Biochemist: The target is the bifunctional phosphopantothenoylcysteine decarboxylase/phosphopantothenate--cysteine ligase CoaBC from Verrucomicrobiota, possibly one domain of it: MRIVVTAGPTREPIDPVRFISNRSSGKMGYAIAEAALERGDVVTLISGPVAITPPKEAALVQITTSDELYAAVHQHVRDADVLVMCAAVSDYKPTQAATRKLEKQTRDFSLPLTPTRDILASLAREDRSCLVVGFAAETHDLETRARTKLARKNCDMIVANDVSGTDLGMESDYNAVTVFFANGDRKQITRAKKRIVARELMKIISEMIEKRLTKKT

The starting nanobody, numbered sequentially, is: EVQLVESGGGLVQPGGSLTLSCAASGFTFSSYDMAWYRQAPGKKRELVAGILTDGLRLYMDSVKGRFTISRDNAKNSVYLQMNSLRAEDTAVYYCARDSRGSGFNESNVLSWGQGTLVTVSS

Structural biologist: All structures and binding effects here are computed predictions, not measurements.

Biochemist: The first trial makes the binder replacements D33E and Y59N. Asp33 in CDR1 forms a salt bridge with target Arg117, and Tyr59 in CDR2 grazes target Gln75. How does this variant bind?

Structural biologist: It is predicted to bind more tightly than the start, and becomes the baseline. Glu33 keeps the bridge, Asn59 gains a backbone hydrogen bond to Gln75, and binder Leu58 meets target His74, although binder Arg100 loses its backbone bond to Arg117. Closer CDR2 contact may explain the gain, but neither replacement is isolated.

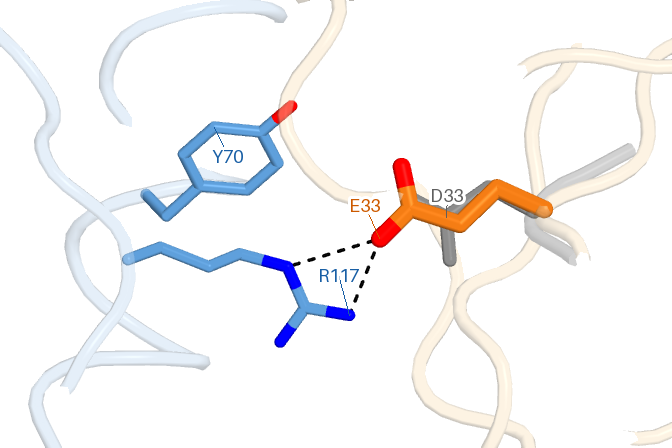
D33E near target Tyr70 and Arg117, with the old side chain gray, the new orange and target residues blue. Dashes in these pictures mark polar contacts in a single prediction; the description keeps to bonds found in a majority of the models.

Biochemist: Take R57L and F104P. Arg57 in CDR2 brushes target Ala71, and Phe104 in CDR3 makes a backbone hydrogen bond to target Arg78. Gain or loss?

Structural biologist: Seemingly a large loss, with no reliable binding pose predicted. Proline restricts the backbone and may distort CDR3, though either replacement could be responsible.

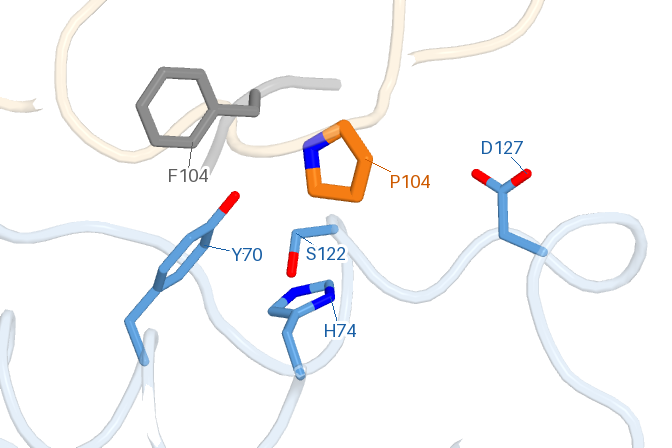
F104P with target Tyr70, His74, Ser122 and Asp127.

Biochemist: In CDR3, Ser102 lightly contacts target Tyr70 and Ser122, and Asn108 skims target Asp127. How do S102D and N108S change binding?

Structural biologist: They sharply erode predicted binding, leaving the nanobody's placement uncertain. Such faint original contacts don't explain why.

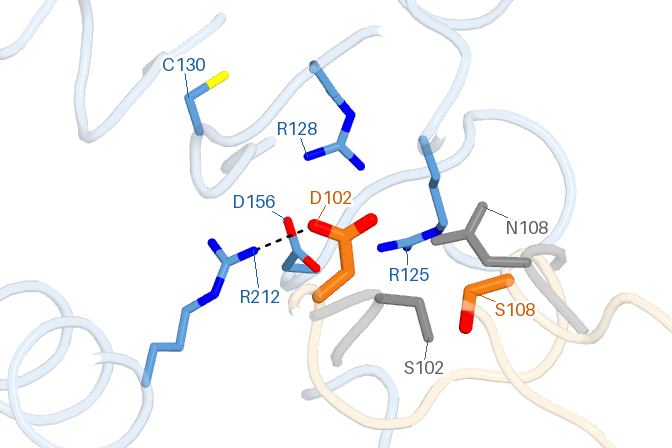
S102D and N108S with target Arg125, Arg128 and Asp156.

Biochemist: Does binding survive R57K and N105D? Arg57 grazes target Ala71, while Asn105 in CDR3 hydrogen-bonds to the backbone of target Ser122 and rests against target Asp127.

Structural biologist: No, it weakens greatly in the model, and no convincing pose emerges. Asp105 might be repelled by Asp127.

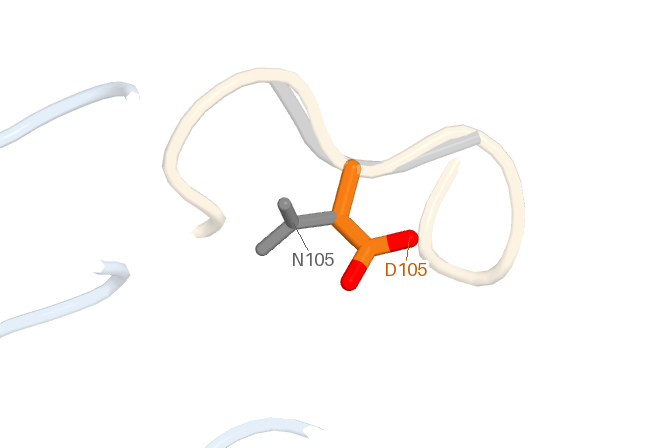
N105D, with no target residue close enough to draw.

Biochemist: Binder Glu33 pairs with target Arg117. Binder Arg100, in CDR3, lies against that same arginine and near target Lys93, both positive like itself. How does the E33D, R100W variant compare?

Structural biologist: It is expected to bind more tightly, and becomes the baseline. Asp33 keeps the salt bridge and Trp100 lies against Arg117, while binder Met60 loses contact with target Arg78. Relief of charge repulsion plausibly helps, and aromatic rings suit arginine's flat cationic group, though the two replacements aren't separated.

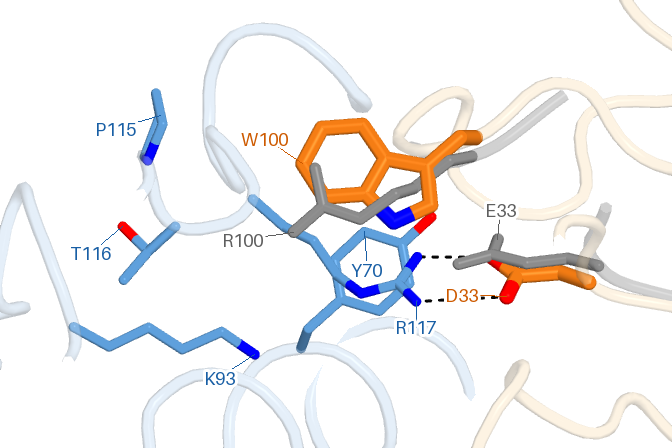
R100W and E33D with target Tyr70, Lys93 and Arg117.

Biochemist: Are S102L and N105K a gain or a loss? Ser102 skims target Tyr70 and Ser122, and Asn105 still engages target Ser122 and Asp127.

Structural biologist: A heavy predicted loss, without a dependable pose. The larger side chains may not fit this stretch of CDR3.

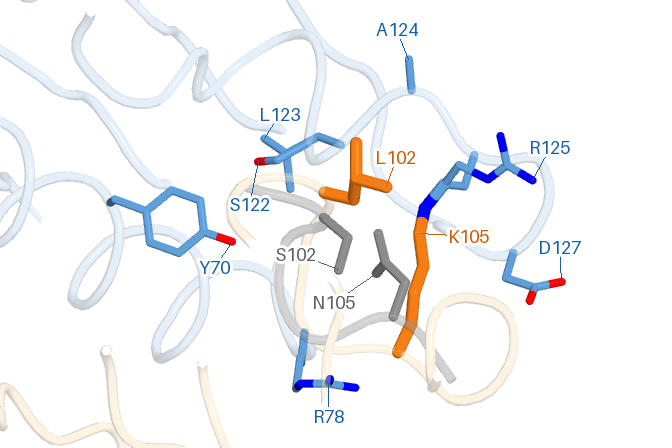
N105K and S102L with target Tyr70, Ser122 and Asp127.

Biochemist: Binder Gly101 lightly touches target Tyr70, Arg117, Asp118 and Ser122. What does G101S do alongside N105V, which removes the amide bonded to Ser122?

Structural biologist: Together they severely erode computed binding, and the pose is unresolved. The loop may need glycine's flexibility, asparagine's polar shape, or both.

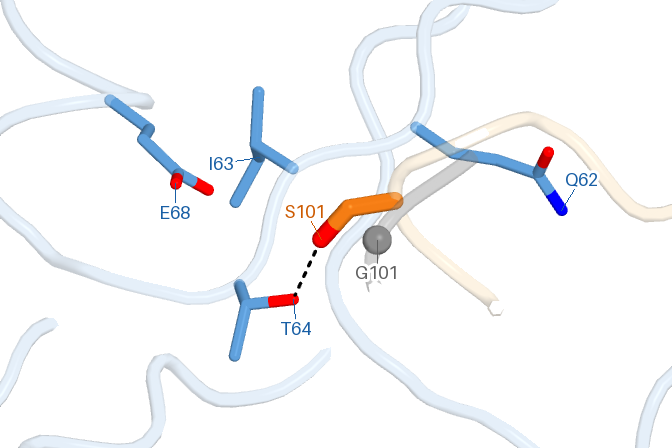
G101S with target Gln62, Ile63, Thr64 and Glu68.

Biochemist: Leu56 in CDR2 rests on target Glu68, and Trp100 on target Arg117. Does binding survive L56I and W100K intact?

Structural biologist: Yes, it is predicted to improve, and both carry forward. Ile56 reaches target Asp67 as well as Glu68, while Lys100 makes no lasting contact. Binder Met60 regains target Arg78 and binder Asn108 hydrogen-bonds to target Asp127, but Asn105 loses its bond to target Ser122. Isoleucine's branching may fit this helix better, though its contribution isn't isolated.

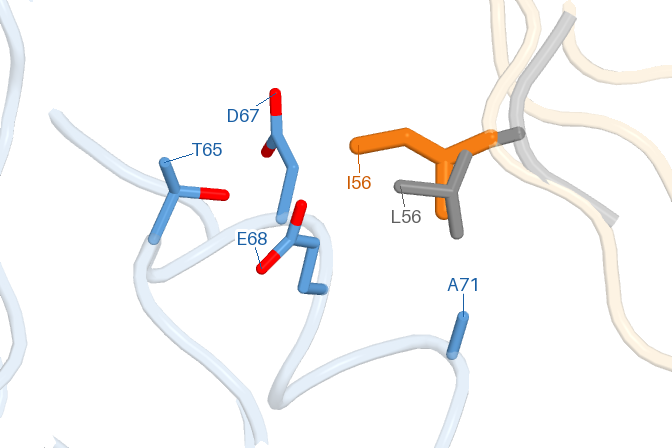
L56I with target Thr65, Asp67, Glu68 and Ala71.

Biochemist: How does the I56L, N59Y variant bind? Ile56 contacts target Asp67 and Glu68, and Asn59 has its backbone bond to target Gln75.

Structural biologist: Far more weakly than the baseline, by prediction. Yet those contacts persist, binder Leu47 meets target Arg78, and binder Asn105 regains its bond to target Ser122. The contacts don't explain this result.

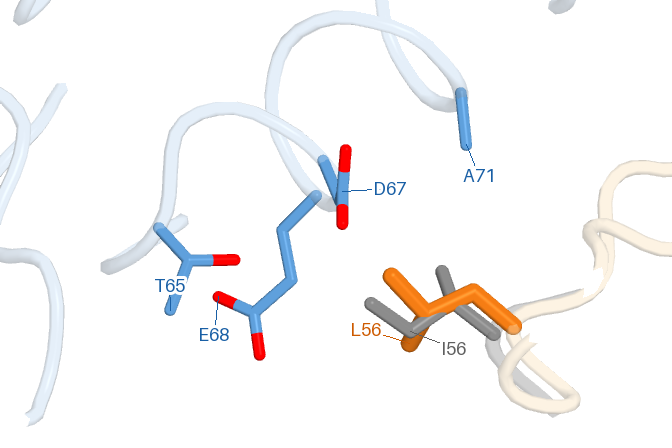
I56L with target Thr65, Asp67, Glu68 and Ala71.

Biochemist: Binder Gly101 brushes target Tyr70, Arg117 and Ser122, and binder Gly103 makes backbone hydrogen bonds to target Tyr70, His74 and Arg78. Would you call G101L with G103H a gain or a loss?

Structural biologist: A large computed loss, with no trustworthy pose. Added side chains probably crowd a loop whose backbone approaches the target closely.

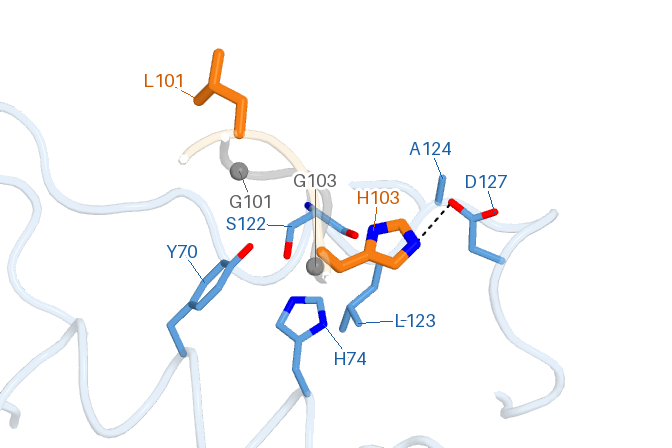
G103H and G101L with target Tyr70, His74 and Ser122.

Biochemist: How do L58W and N59H affect binding? Leu58 sits against target Ala71 and Gln75, and Asn59 bonds to that glutamine.

Structural biologist: They erode modelled binding badly, and no clear pose remains. Tryptophan may be too bulky against the helix, though histidine could contribute.

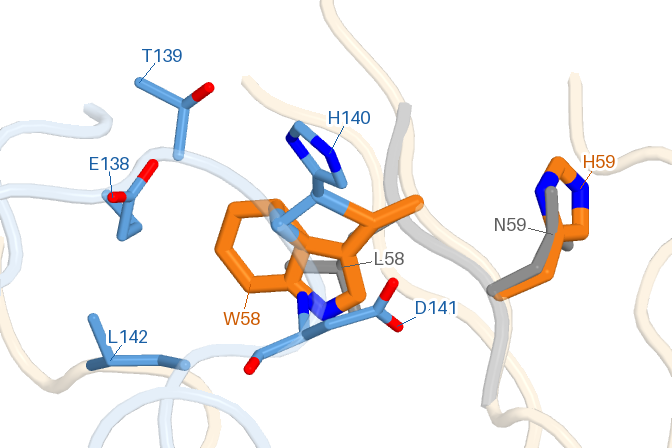
L58W and N59H with target Glu138, His140 and Leu142.

Biochemist: Does binding withstand L52Q, N59E and N108H? Leu52 in CDR2 nestles against target Asp67, Tyr70 and Arg117, while Asn59 and Asn108 bond to target Gln75 and Asp127, respectively.

Structural biologist: No, predicted binding falls steeply and the placement is uncertain. Losing leucine's hydrophobic packing is one possible cause among three replacements.

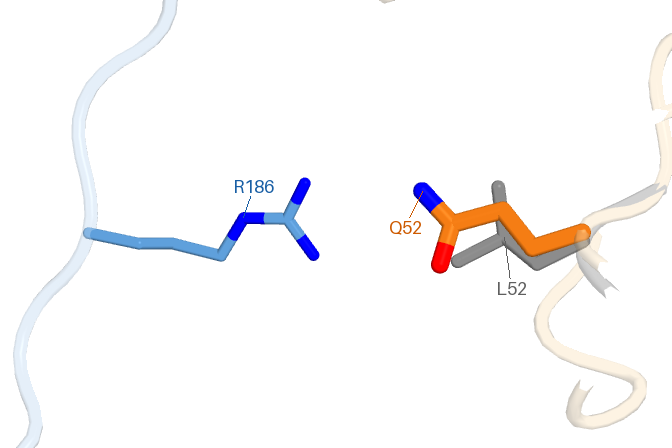
L52Q with target Arg186.

Biochemist: Binder Leu58 contacts target Ala71 and Gln75, and binder Asn105 leans on target Asp127. How does L58N with N105T compare with the baseline?

Structural biologist: It is predicted to bind much more weakly, without a settled pose. Asparagine may pack poorly at 58, and branched threonine may disturb CDR3.

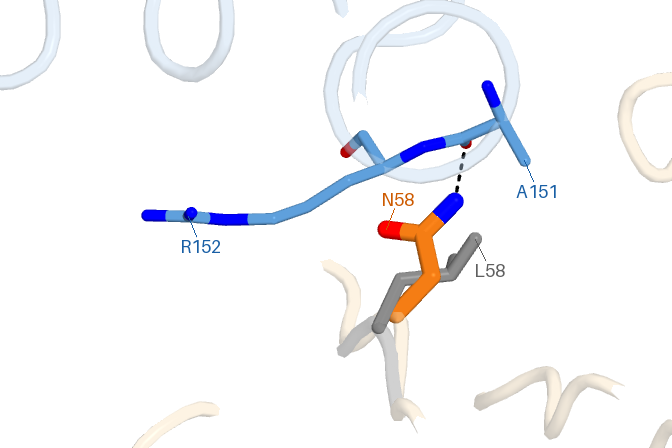
L58N with target Ala151 and Arg152.

Biochemist: Is N105T with S107L a gain or a loss? Asn105 rests on target Asp127, and Ser107 in CDR3 hydrogen-bonds to it.

Structural biologist: Seemingly a large loss in the model. Thr105 keeps its contact, but Leu107 only grazes Asp127. Taking a hydroxyl partner from that carboxylate is probably costly, although threonine may share the blame.

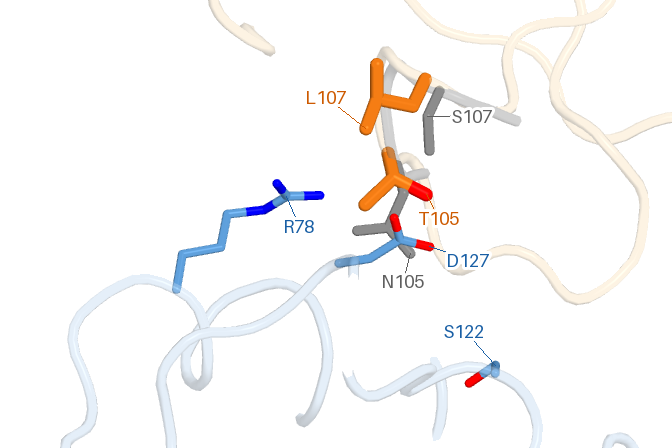
N105T and S107L with target Arg78, Ser122 and Asp127.

Biochemist: What do I56L and N105D do? Ile56 lies against target Asp67 and Glu68, and Asn105 against target Asp127.

Structural biologist: They greatly erode expected binding, leaving no credible pose. Both have appeared in other losing pairs, and altered packing or acid-to-acid repulsion could be responsible.

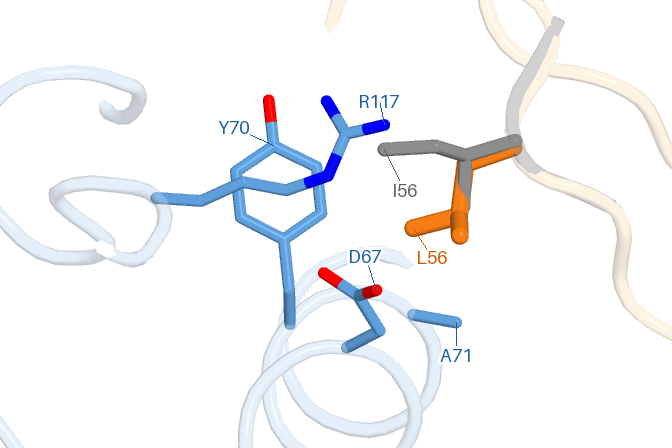
I56L with target Asp67, Tyr70, Ala71 and Arg117.

Biochemist: Binder Asp33 bridges to target Arg117, and Ile56 covers target Asp67 and Glu68. Does binding survive D33V and I56N?

Structural biologist: No, it is computed to weaken drastically, and the pose is doubtful. Valine cannot form the salt bridge and asparagine offers less nonpolar surface, so both may matter.

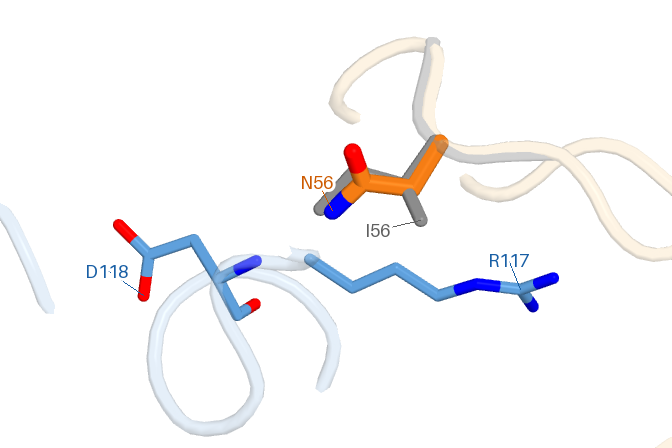
I56N with target Arg117 and Asp118.

Biochemist: How does the R57A, N59Y, K100W variant bind? Arg57 grazes target Ala71, Asn59 has its backbone bond to target Gln75, and Lys100 lacks a stable partner.

Structural biologist: It is predicted to bind more tightly, and becomes the baseline. Ala57 brushes Ala71 and Gln75, Tyr59 keeps the backbone bond, and Trp100 lies against target Arg117, while binder Asn108 loses its bond to target Asp127. Restored tryptophan packing may help, but no replacement earns the credit alone. Tolerance of Tyr59 here suggests that leucine was the trouble in the I56L, N59Y pair, although the backgrounds differ.

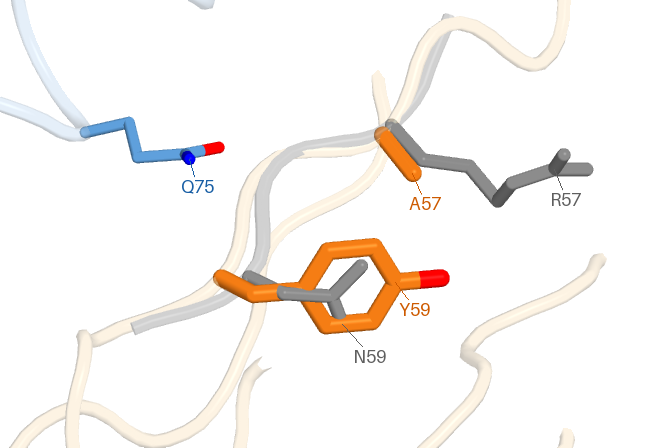
N59Y and R57A with target Gln75.

Biochemist: Which design ranks best overall?

Structural biologist: That one, with predicted binding far better than the start and a confidently modelled interface. Its net replacements are L56I, R57A and R100W: EVQLVESGGGLVQPGGSLTLSCAASGFTFSSYDMAWYRQAPGKKRELVAGILTDGIALYMDSVKGRFTISRDNAKNSVYLQMNSLRAEDTAVYYCARDSWGSGFNESNVLSWGQGTLVTVSS

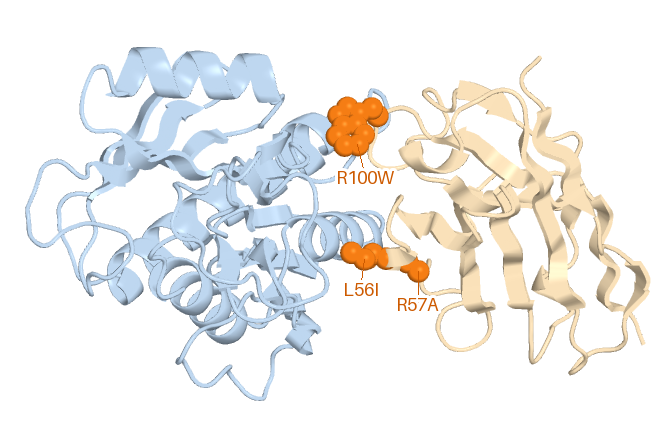
The final complex, with the target pale blue, the binder pale orange and side chains differing from the start as orange spheres.

Biochemist: What does this target want from a binder?

Structural biologist: The predictions favor surrounding target Arg117 with an acid at binder position 33, leucine at 52 and tryptophan at 100, though lysine at 100 also appears in an improved variant. Along the target helix from Asp67 to Gln75, they favor moderately sized hydrophobic residues, binder Ile56 and Leu58. Position 57 can be small, and 59 bonds through backbone with either asparagine or tyrosine. In CDR3, Gly103 bonds through backbone to target Tyr70, His74 and Arg78, and Phe104 to that same arginine.

They disfavor adding bulk at binder positions 101 to 103, proline at 104, polar residues at 52, 56 or 58, and replacing Asn105 or Ser107. Each of those cautions is an inference from replacements made in combination.